Fitting a minibinder to a mixed surface on THEM4

The site on the clostridial acyl-coenzyme A thioesterase THEM4 posed a problem of mixed chemistry. Leucine, isoleucine and phenylalanine side chains lay among charged loops and backbone amides, so a binder had to cover nonpolar surface while compensating any polar groups that it cut off from water.

The target sequence was: MEFLYDHMGFACGEQNPQGLHLKFETNGEKVWSTFTPKPEHQGYPGLMHGGLITTVMDEVMARCVNLLGFHGVTARMELRFREGIPIGETIKVEASIVNARKTIVDLEANTYLSNGKLAAEAKARFMVIGKIEEDKKFMNSNNGVKN

The starting minibinder, of 94 residues, was: SDSDDAGANLLVAAFLRRAAQEPVPVSSLDADKIVEALEFLPPAVAEKLRELLREFIAAVESVDDGEGPREVQVGRNTATIRREGGLVLVRPEN

This is the structural model for those sequences.
């Protein structure tokens, strides 16, 4: 099973004109996405909104859970913001599984500036709420069907 | 498929990182028990994870106590291992 894409979702939905349109990659160790904030993503002028940084990190962590074959929900998240992210700065957000047991998946994520400096870090606990059904197909960016 | 492999590899990465933080007794390494501790894991992902953990365990068993470091690849993950005092000491590579 590959990554799930919601067609109208705020973070990864291709058809959402307000969306971030995130794409995800994995090497089997981590999952990551890159993102370049635009002026409409700012909180404090010139800087990416902290809530959007949170959204991107949460989504990348959720994709780790999806690769295990699960739908999950965020039960808890803790963030530390280390650096402001300038508008126009391409960031890399990576996530990995810290631990998985029963229906709980603990994850961590890091956001890096283009120069490699750590801008934010997160720890989260996801609760598994169901399996991704095997007969559903992955949605491609132009596909109208959601898994 | 590649997605079943991706999930199993993420779990191996998590296992290796935990073992790096809290060294594991060699005698406690059991692929079946580790996989069985997860609920809802799809059978294909569980079987792949079991396979990869057996590879890790075989690599650990090939290193004598007091020996190492030895670089090992388990699926898409790389780590160095050594054994000391009945424990396996792991350092993930990335």
């Amino acid at each position: 099973m590959e990554f799930l894409y919601d067609h109208m979702g705020f973070a990864c939905g291709e058809q959402n004109p307000q969306g971030l349109h995130l794409k995800f990659e994995t090497n089997g160790e981590k999952v990551w996405s890159t993102f370049t904030p635009k002026p409409e993503h700012q909180g404090y002028p010139g800087l990416m909104h902290g809530g959007l940084i949170t959204t991107v990190m949460d989504e990348v962590m959720a994709r780790c859970v999806n690769l295990l074959g699960f739908h999950g929900v965020t039960a808890r998240m803790e963030l530390r913001f280390r650096e402001g992210i300038p508008i126009g700065e391409t960031i890399k957000v990576e996530a990995s599984i810290v631990n998985a047991r029963k229906t709980i998946v603990d994850l961590e994520a890091n956001t890096y500036l283009s120069n490699g400096k750590l801008a934010a870090e997160a720890k989260a606990r996801f609760m598994v709420i169901g399996k991704i059904e095997e007969d559903k197909k992955f949605m491609n960016s132009n596909n109208g069907v959601k898994n | 498929s590649d997605s079943d492999d991706a999930g199993a590899n993420l779990l191996v990465a998590a296992f290796l990182r935990r073992a790096a933080q809290e060294p594991v007794p060699v005698s406690s390494l059991d692929a079946d028990k580790i996989v069985e501790a997860l609920e809802f894991l799809p059978p294909a992902v569980a079987e792949k994870l079991r396979e990869l953990l057996r590879e890790f365990i075989a690599a650990v068993e090939s290193v004598d106590d007091g020996e190492g470091p030895r670089e090992v690849q388990v699926g898409r993950n790389t780590a160095t291992i050594r054994r000391e005092g009945g424990l396996v000491l792991v350092r993930p590579e990335n």

All structures and binding outcomes described here were predicted by computation, and none came from an assay. Each design was made from, and compared with, the best sequence so far, called the parent sequence.

At the outset, the binder's first helix ran across the site, with Leu10 among target Cys64, Leu67 and Ile97 and with Arg17 forming a salt bridge to target Glu29. A loop following the binder's second helix reached target Phe70, Ala100 and Thr103.

With A37E and F40L introduced, the predicted affinity of the binder for the target rose. In the second helix, Ala37 had only grazed target Arg101 and Lys102, whereas Glu37 made a backbone-to-backbone hydrogen bond with Lys102. In the loop, Leu40 stayed on target Phe70 and exchanged Thr103 for Lys131. Binder Leu41 replaced Pro42 against Phe70, and binder Ser3 stopped packing against target Met1. The smaller leucine may have let the loop settle, but neither mutation was tested alone. Both were carried forward.

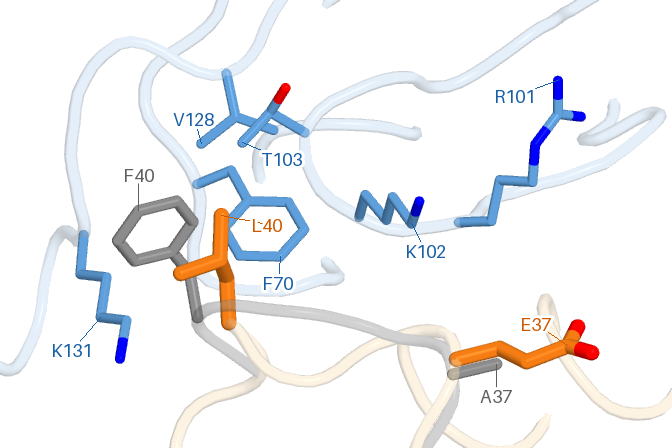
F40L and A37E are shown near target Phe70, Lys102 and Lys131, with old side chains in gray, new ones in orange and target residues in blue. Throughout, dashed lines are the polar contacts of just the one model drawn; a bond that most other predictions lack is treated as absent in the text.

For the L11K variant, predicted affinity relative to the parent sequence fell sharply. Leu11, in the first helix, had rested against target Leu68, and the variant could not be placed with confidence. Lysine probably brought a charge into a contact suited to hydrocarbon, and leucine was kept.

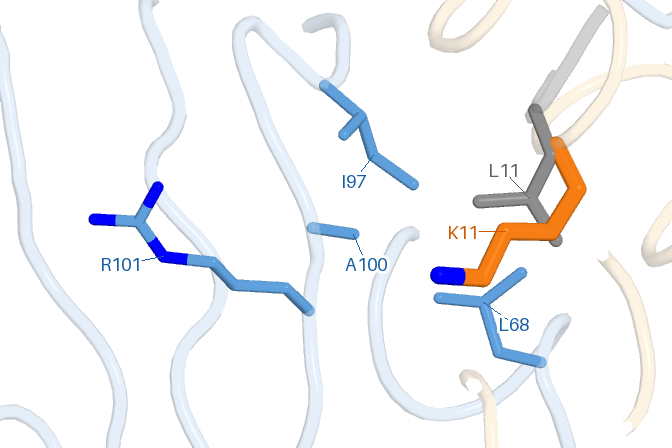
L11K is shown with target Leu68, Ile97, Ala100 and Arg101.

In this model, E37N with R76I appeared to leave the binder worse at binding the target. Asn37 retained the hydrogen bond to target Lys102, as a main-chain interaction can, and Ile76 added target Glu29 to its loop's contact with Gly28. However, binder Ala6 lost target Leu67 and binder Leu10 lost target Cys64. Looser packing of the first helix may have outweighed the gain, and the pair was dropped.

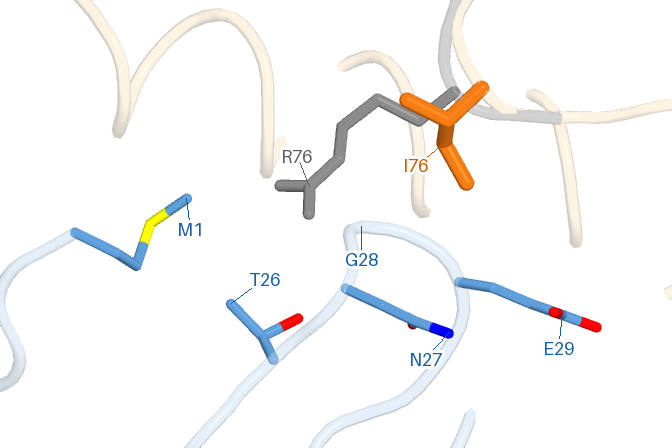
R76I is shown beside target Asn27, Gly28 and Glu29.

With A13L introduced, computed affinity fell steeply. Ala13 had held its methyl group against target Glu29, and no reliable binding arrangement emerged with leucine. The first helix probably lay too close to that target loop for the larger side chain, and the parent sequence stood.

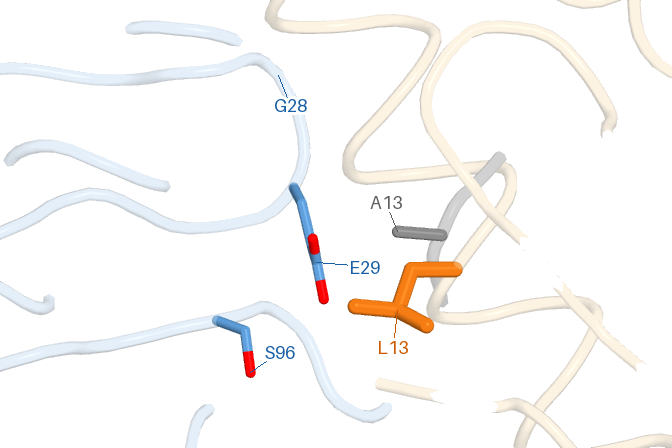
A13L is shown with target Gly28, Glu29 and Ser96.

For the variant carrying R18T and N94R, expected affinity dropped far below that of the parent sequence. Arg18, in the first helix, had hydrogen-bonded to target Asn99 and the Val98 backbone, while the binder's terminal Asn94 had touched target Glu29. Threonine was plausibly too short to reach arginine's partners, but the modelled complex was uncertain and the two effects were inseparable. Neither mutation was kept.

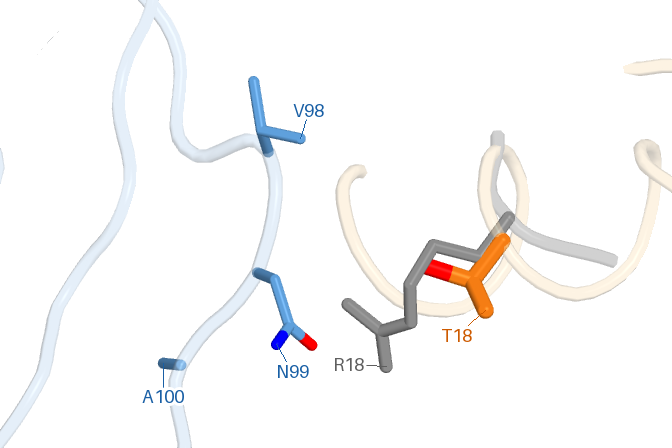
R18T is shown alongside target Val98, Asn99 and Ala100.

In this model, L10A with E37R appeared to make binding much worse. Leu10 had nestled between the target's Gly28 to Lys30 loop and its Cys64, Leu67 and Ile97, with a backbone hydrogen bond to Gly28. The variant found no dependable position and was discarded. Alanine would have left this hollow largely empty, although arginine at binder position 37, near the positive target Arg101 and Lys102, may also have contributed.

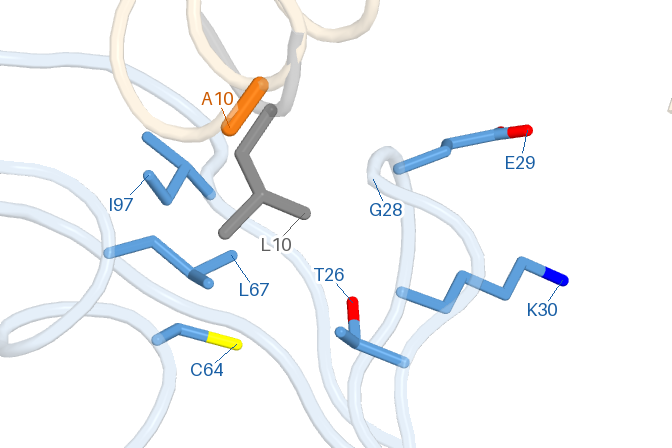
L10A is shown among target Gly28, Cys64, Leu67 and Ile97.

With L10Q and L38W introduced, predicted affinity fell markedly, and the design was set aside. Its docking was unresolved, but glutamine would have put a polar amide among Leu10's nonpolar partners. Tryptophan may also have crowded target Ala100 and Arg101, against which the binder's loop residue Leu38 had lain.

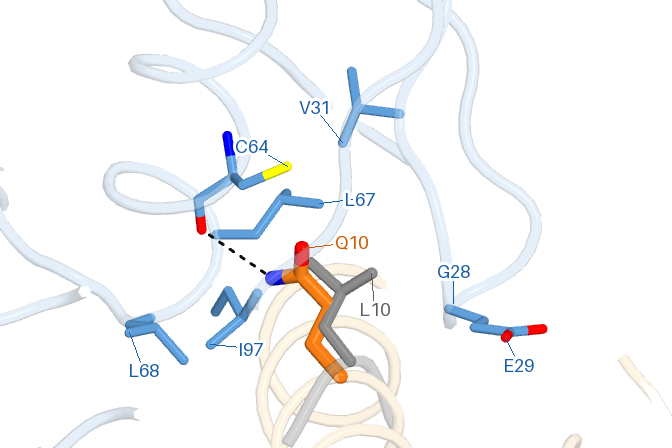
L10Q is shown with target Val31, Cys64, Leu67 and Ile97.

For the A14R and L38H variant, modelled affinity was far lower than for the parent sequence, which was retained. Ala14, in the first helix, had sat directly on target Ile97, where a long, charged arginine probably lacked room. Histidine also offered target Ala100 a more polar partner than leucine had. No trustworthy complex was available to distinguish these explanations.

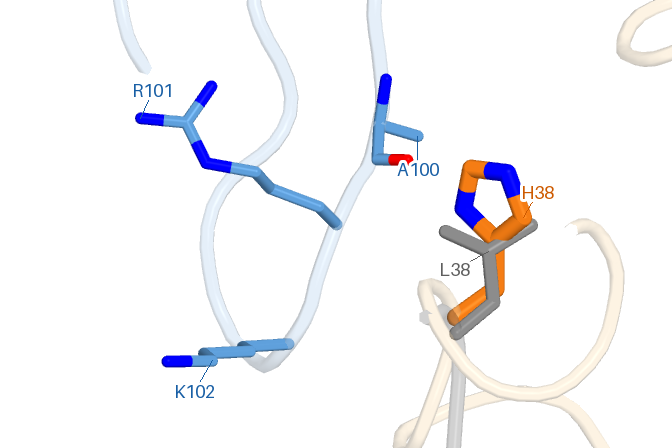
L38H is shown near target Ala100, Arg101 and Lys102, with the variant laid onto the earlier design's pose.

In this model, D2Q with A14Q appeared to leave the binder much less able to bind, and both were rejected. The new contacts could not be assigned. Since binder Asp2 had merely brushed target Met1, suspicion fell mainly on the larger, polar side chain facing target Ile97.

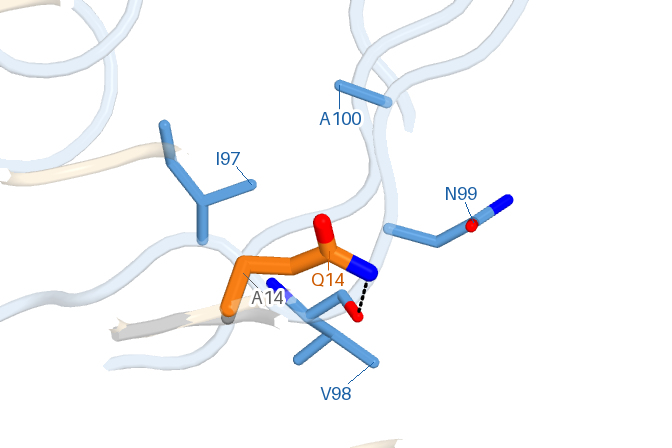
A14Q is shown with target Ile97, Val98, Asn99 and Ala100.

With L10E and P42A introduced, computed affinity fell heavily, and the parent sequence was unchanged. The binder had no well-defined placement. Burying a carboxylate in Leu10's hollow would be costly, though removing Pro42, which had touched target Gly69, might also have loosened the binder's loop.

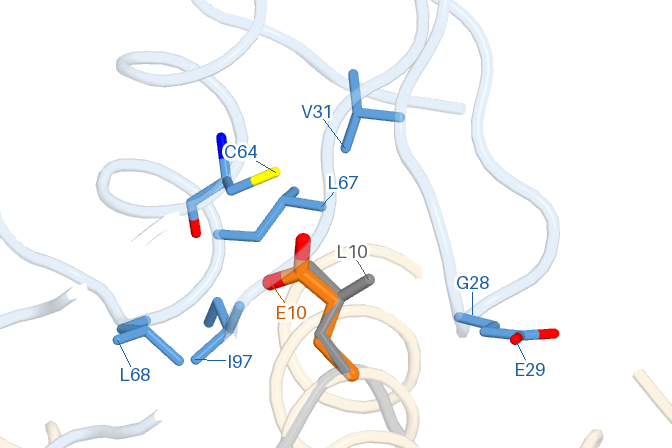
L10E is shown among target Glu29, Cys64, Leu67 and Ile97.

For the R18T and L40I variant, predicted affinity fell far below that of the parent sequence, and the pair was abandoned. As in the earlier design containing Thr18, no convincing complex formed, which implicated the loss of arginine's bonds to target Val98 and Asn99. Isoleucine's branching near the backbone could also have disturbed the fit against target Phe70 and Lys131.

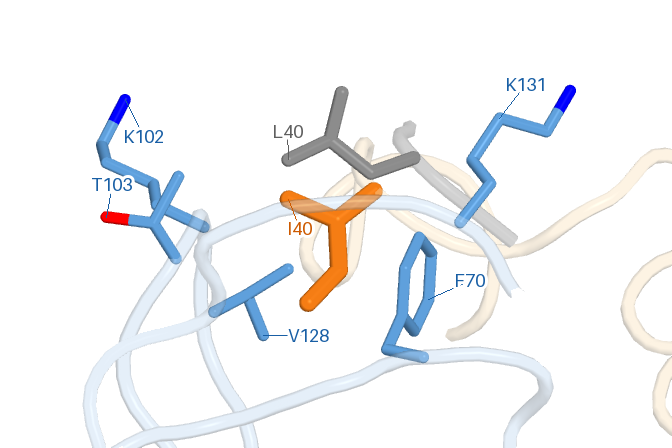
L40I is shown with target Phe70, Thr103 and Lys131.

In this model, V45F appeared to weaken binding greatly. Val45, in the third helix, had made only glancing contact with target Leu68. Phenylalanine left the binder's position in doubt, suggesting that an aromatic ring did not fit, either at the interface or within the binder itself. Valine stayed.

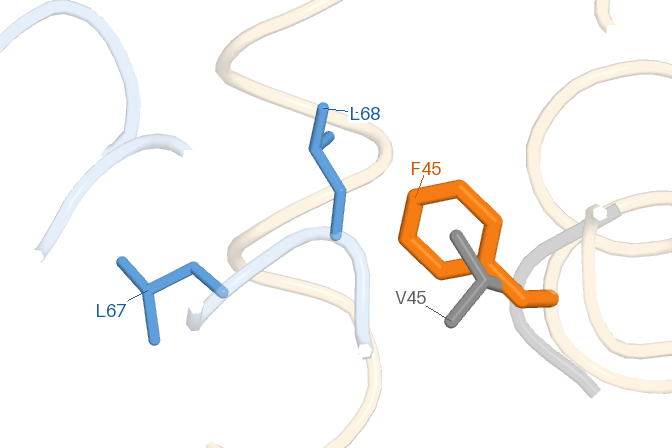
V45F is shown near target Leu67 and Leu68.

With S3L and N9S introduced, predicted affinity rose. Near the start of the first helix, Ser3 had skimmed target Met1, Glu2 and Leu67, whereas Leu3 packed against Leu67. Ser9 preserved Asn9's contact with target Gly28, and binder Glu39 gained one with target Thr103. The pairing of leucines was a plausible but unisolated cause. Both mutations entered the parent sequence.

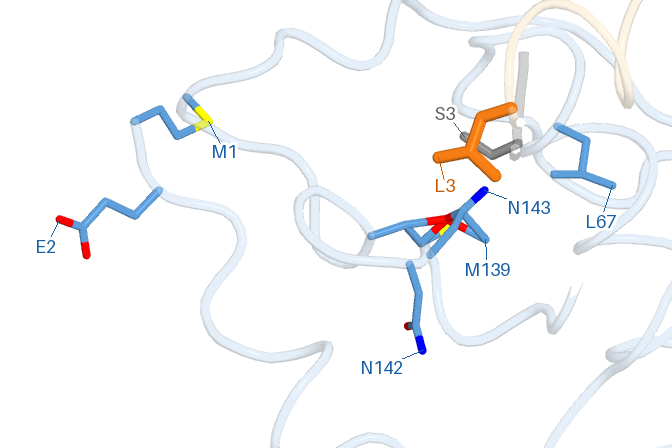
S3L is shown with target Met1, Glu2 and Leu67.

For the A13I variant, expected affinity fell sharply. Isoleucine still touched target Glu29, binder Leu3 gained target Met1 and Glu2, and binder Ser9 bonded to the target Gly28 backbone. However, binder Leu10 lost target Val31, and binder Arg17 lost its hydrogen bond to the target Ile97 backbone. Taken with A13L, this suggested that extra bulk displaced the helix. Alanine was kept.

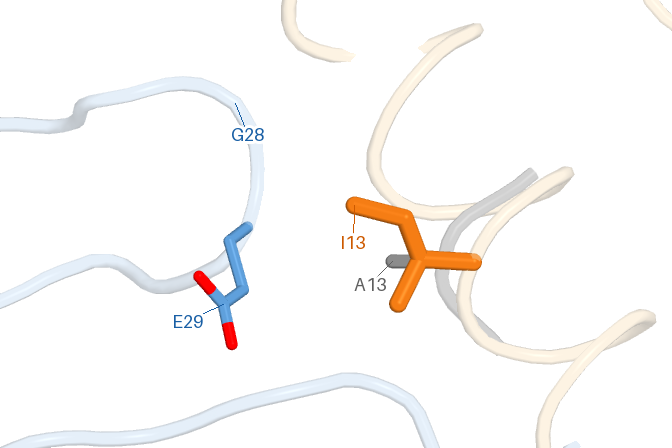
A13I is shown beside target Gly28 and Glu29.

In this model, A14K with E39V appeared to leave the binder far worse at binding, and neither was adopted. The complex was indeterminate, as with the other large replacements for Ala14 opposite target Ile97. Valine may have added to the damage, because the binder's loop residue Glu39 had lain against target Lys102 and Thr103 and shared a backbone hydrogen bond with Lys102.

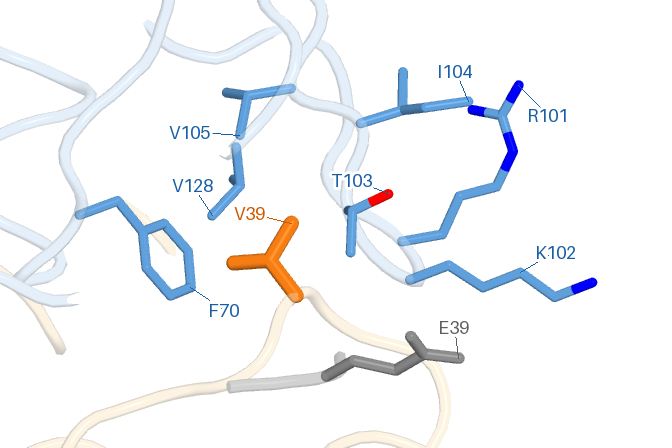
E39V is shown near target Arg101, Lys102 and Thr103, with the variant superimposed on the earlier design's pose.

With D5E and E93L introduced, computed affinity rose, and both were carried forward. Neither position 5, in the first helix, nor position 93, in the terminal loop, touched the target consistently before or after mutation. Binder Leu10 lost its contact with target Val31, and the contacts did not explain the gain.

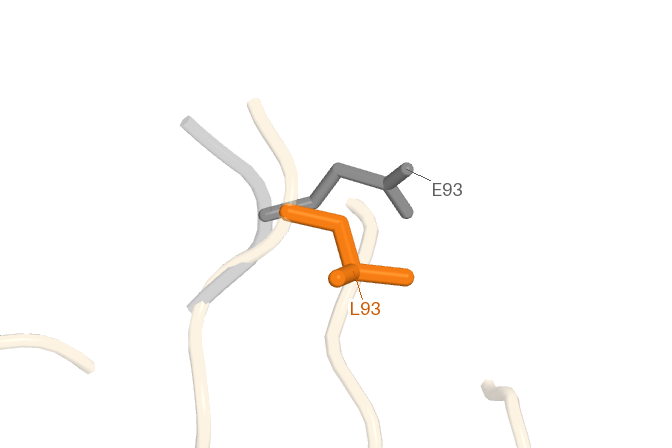
E93L is shown with no target residue close enough to be drawn.

For the E67D variant, predicted affinity stayed about level. This binder loop position had no persistent target contact with either acid, so shortening the side chain presumably mattered little. The parent sequence was retained.

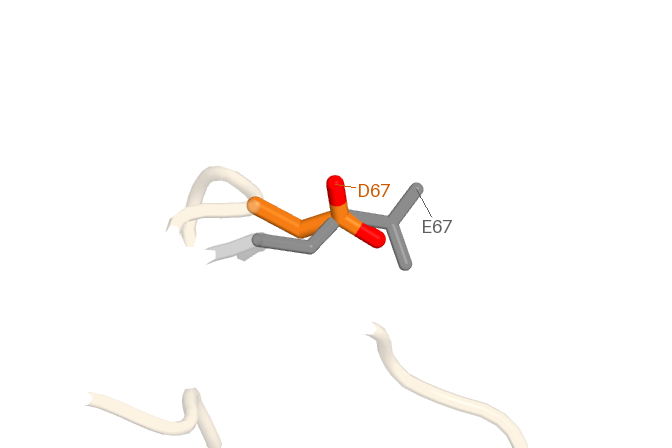
E67D is shown without target residues, none being near enough to draw.

In this model, P43E appeared to leave the binder better at binding the target, and it was kept. Pro43, in the third helix, had scarcely reached target Lys131, and Glu43 made no lasting contact. Longer-range attraction to that lysine was conceivable, but direct contacts offered no explanation.

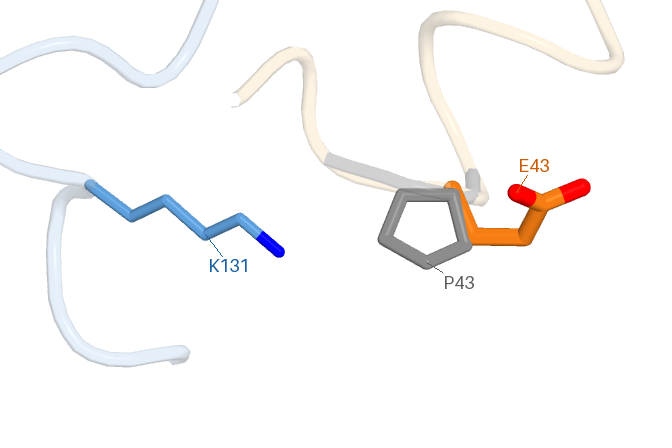
P43E is shown with target Lys131.

This design was the best overall, combining S3L, D5E, N9S, A37E, F40L, P43E and E93L. It was predicted to bind far better than the starting sequence, through a confidently modelled interface.

Its sequence was: SDLDEAGASLLVAAFLRRAAQEPVPVSSLDADKIVEELELLPEAVAEKLRELLREFIAAVESVDDGEGPREVQVGRNTATIRREGGLVLVRPLN

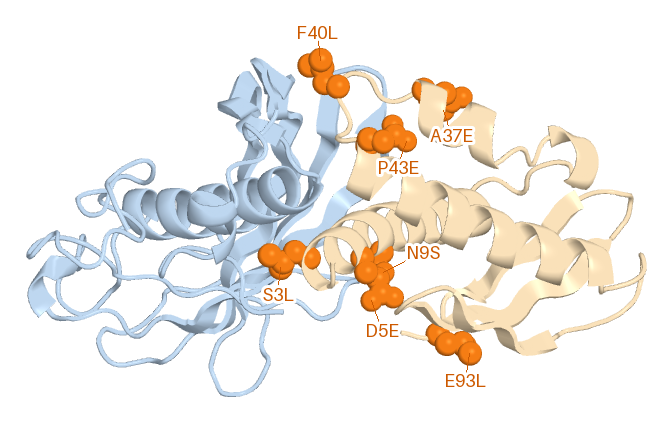
The whole final complex is shown with the target in pale blue, the binder in pale orange and the side chains that differ from the start as orange spheres.

Overall, the predictions favored a closely seated first helix, with nonpolar Leu10 in the hollow lined by target Cys64, Leu67 and Ile97, and Leu11 against target Leu68. They favored small alanines at binder positions 13 and 14, facing target Glu29 and Ile97, and a long arginine at position 18 beside target Asn99. The evidence for positions 10, 14 and 18 came only from paired mutations. Binder Arg17 linked target Glu29 to the Ile97 backbone but was never varied.

At the other contact region, the preferred binder offered backbone hydrogen bonds from positions 37 and 39 to target Lys102, and leucines at 38, 40 and 41 against target Ala100, Lys131 and Phe70, respectively. The predictions disfavored shrinking Leu10 or making it polar, placing lysine at position 11, shortening Arg18, and adding bulk at positions 13, 14 or 45.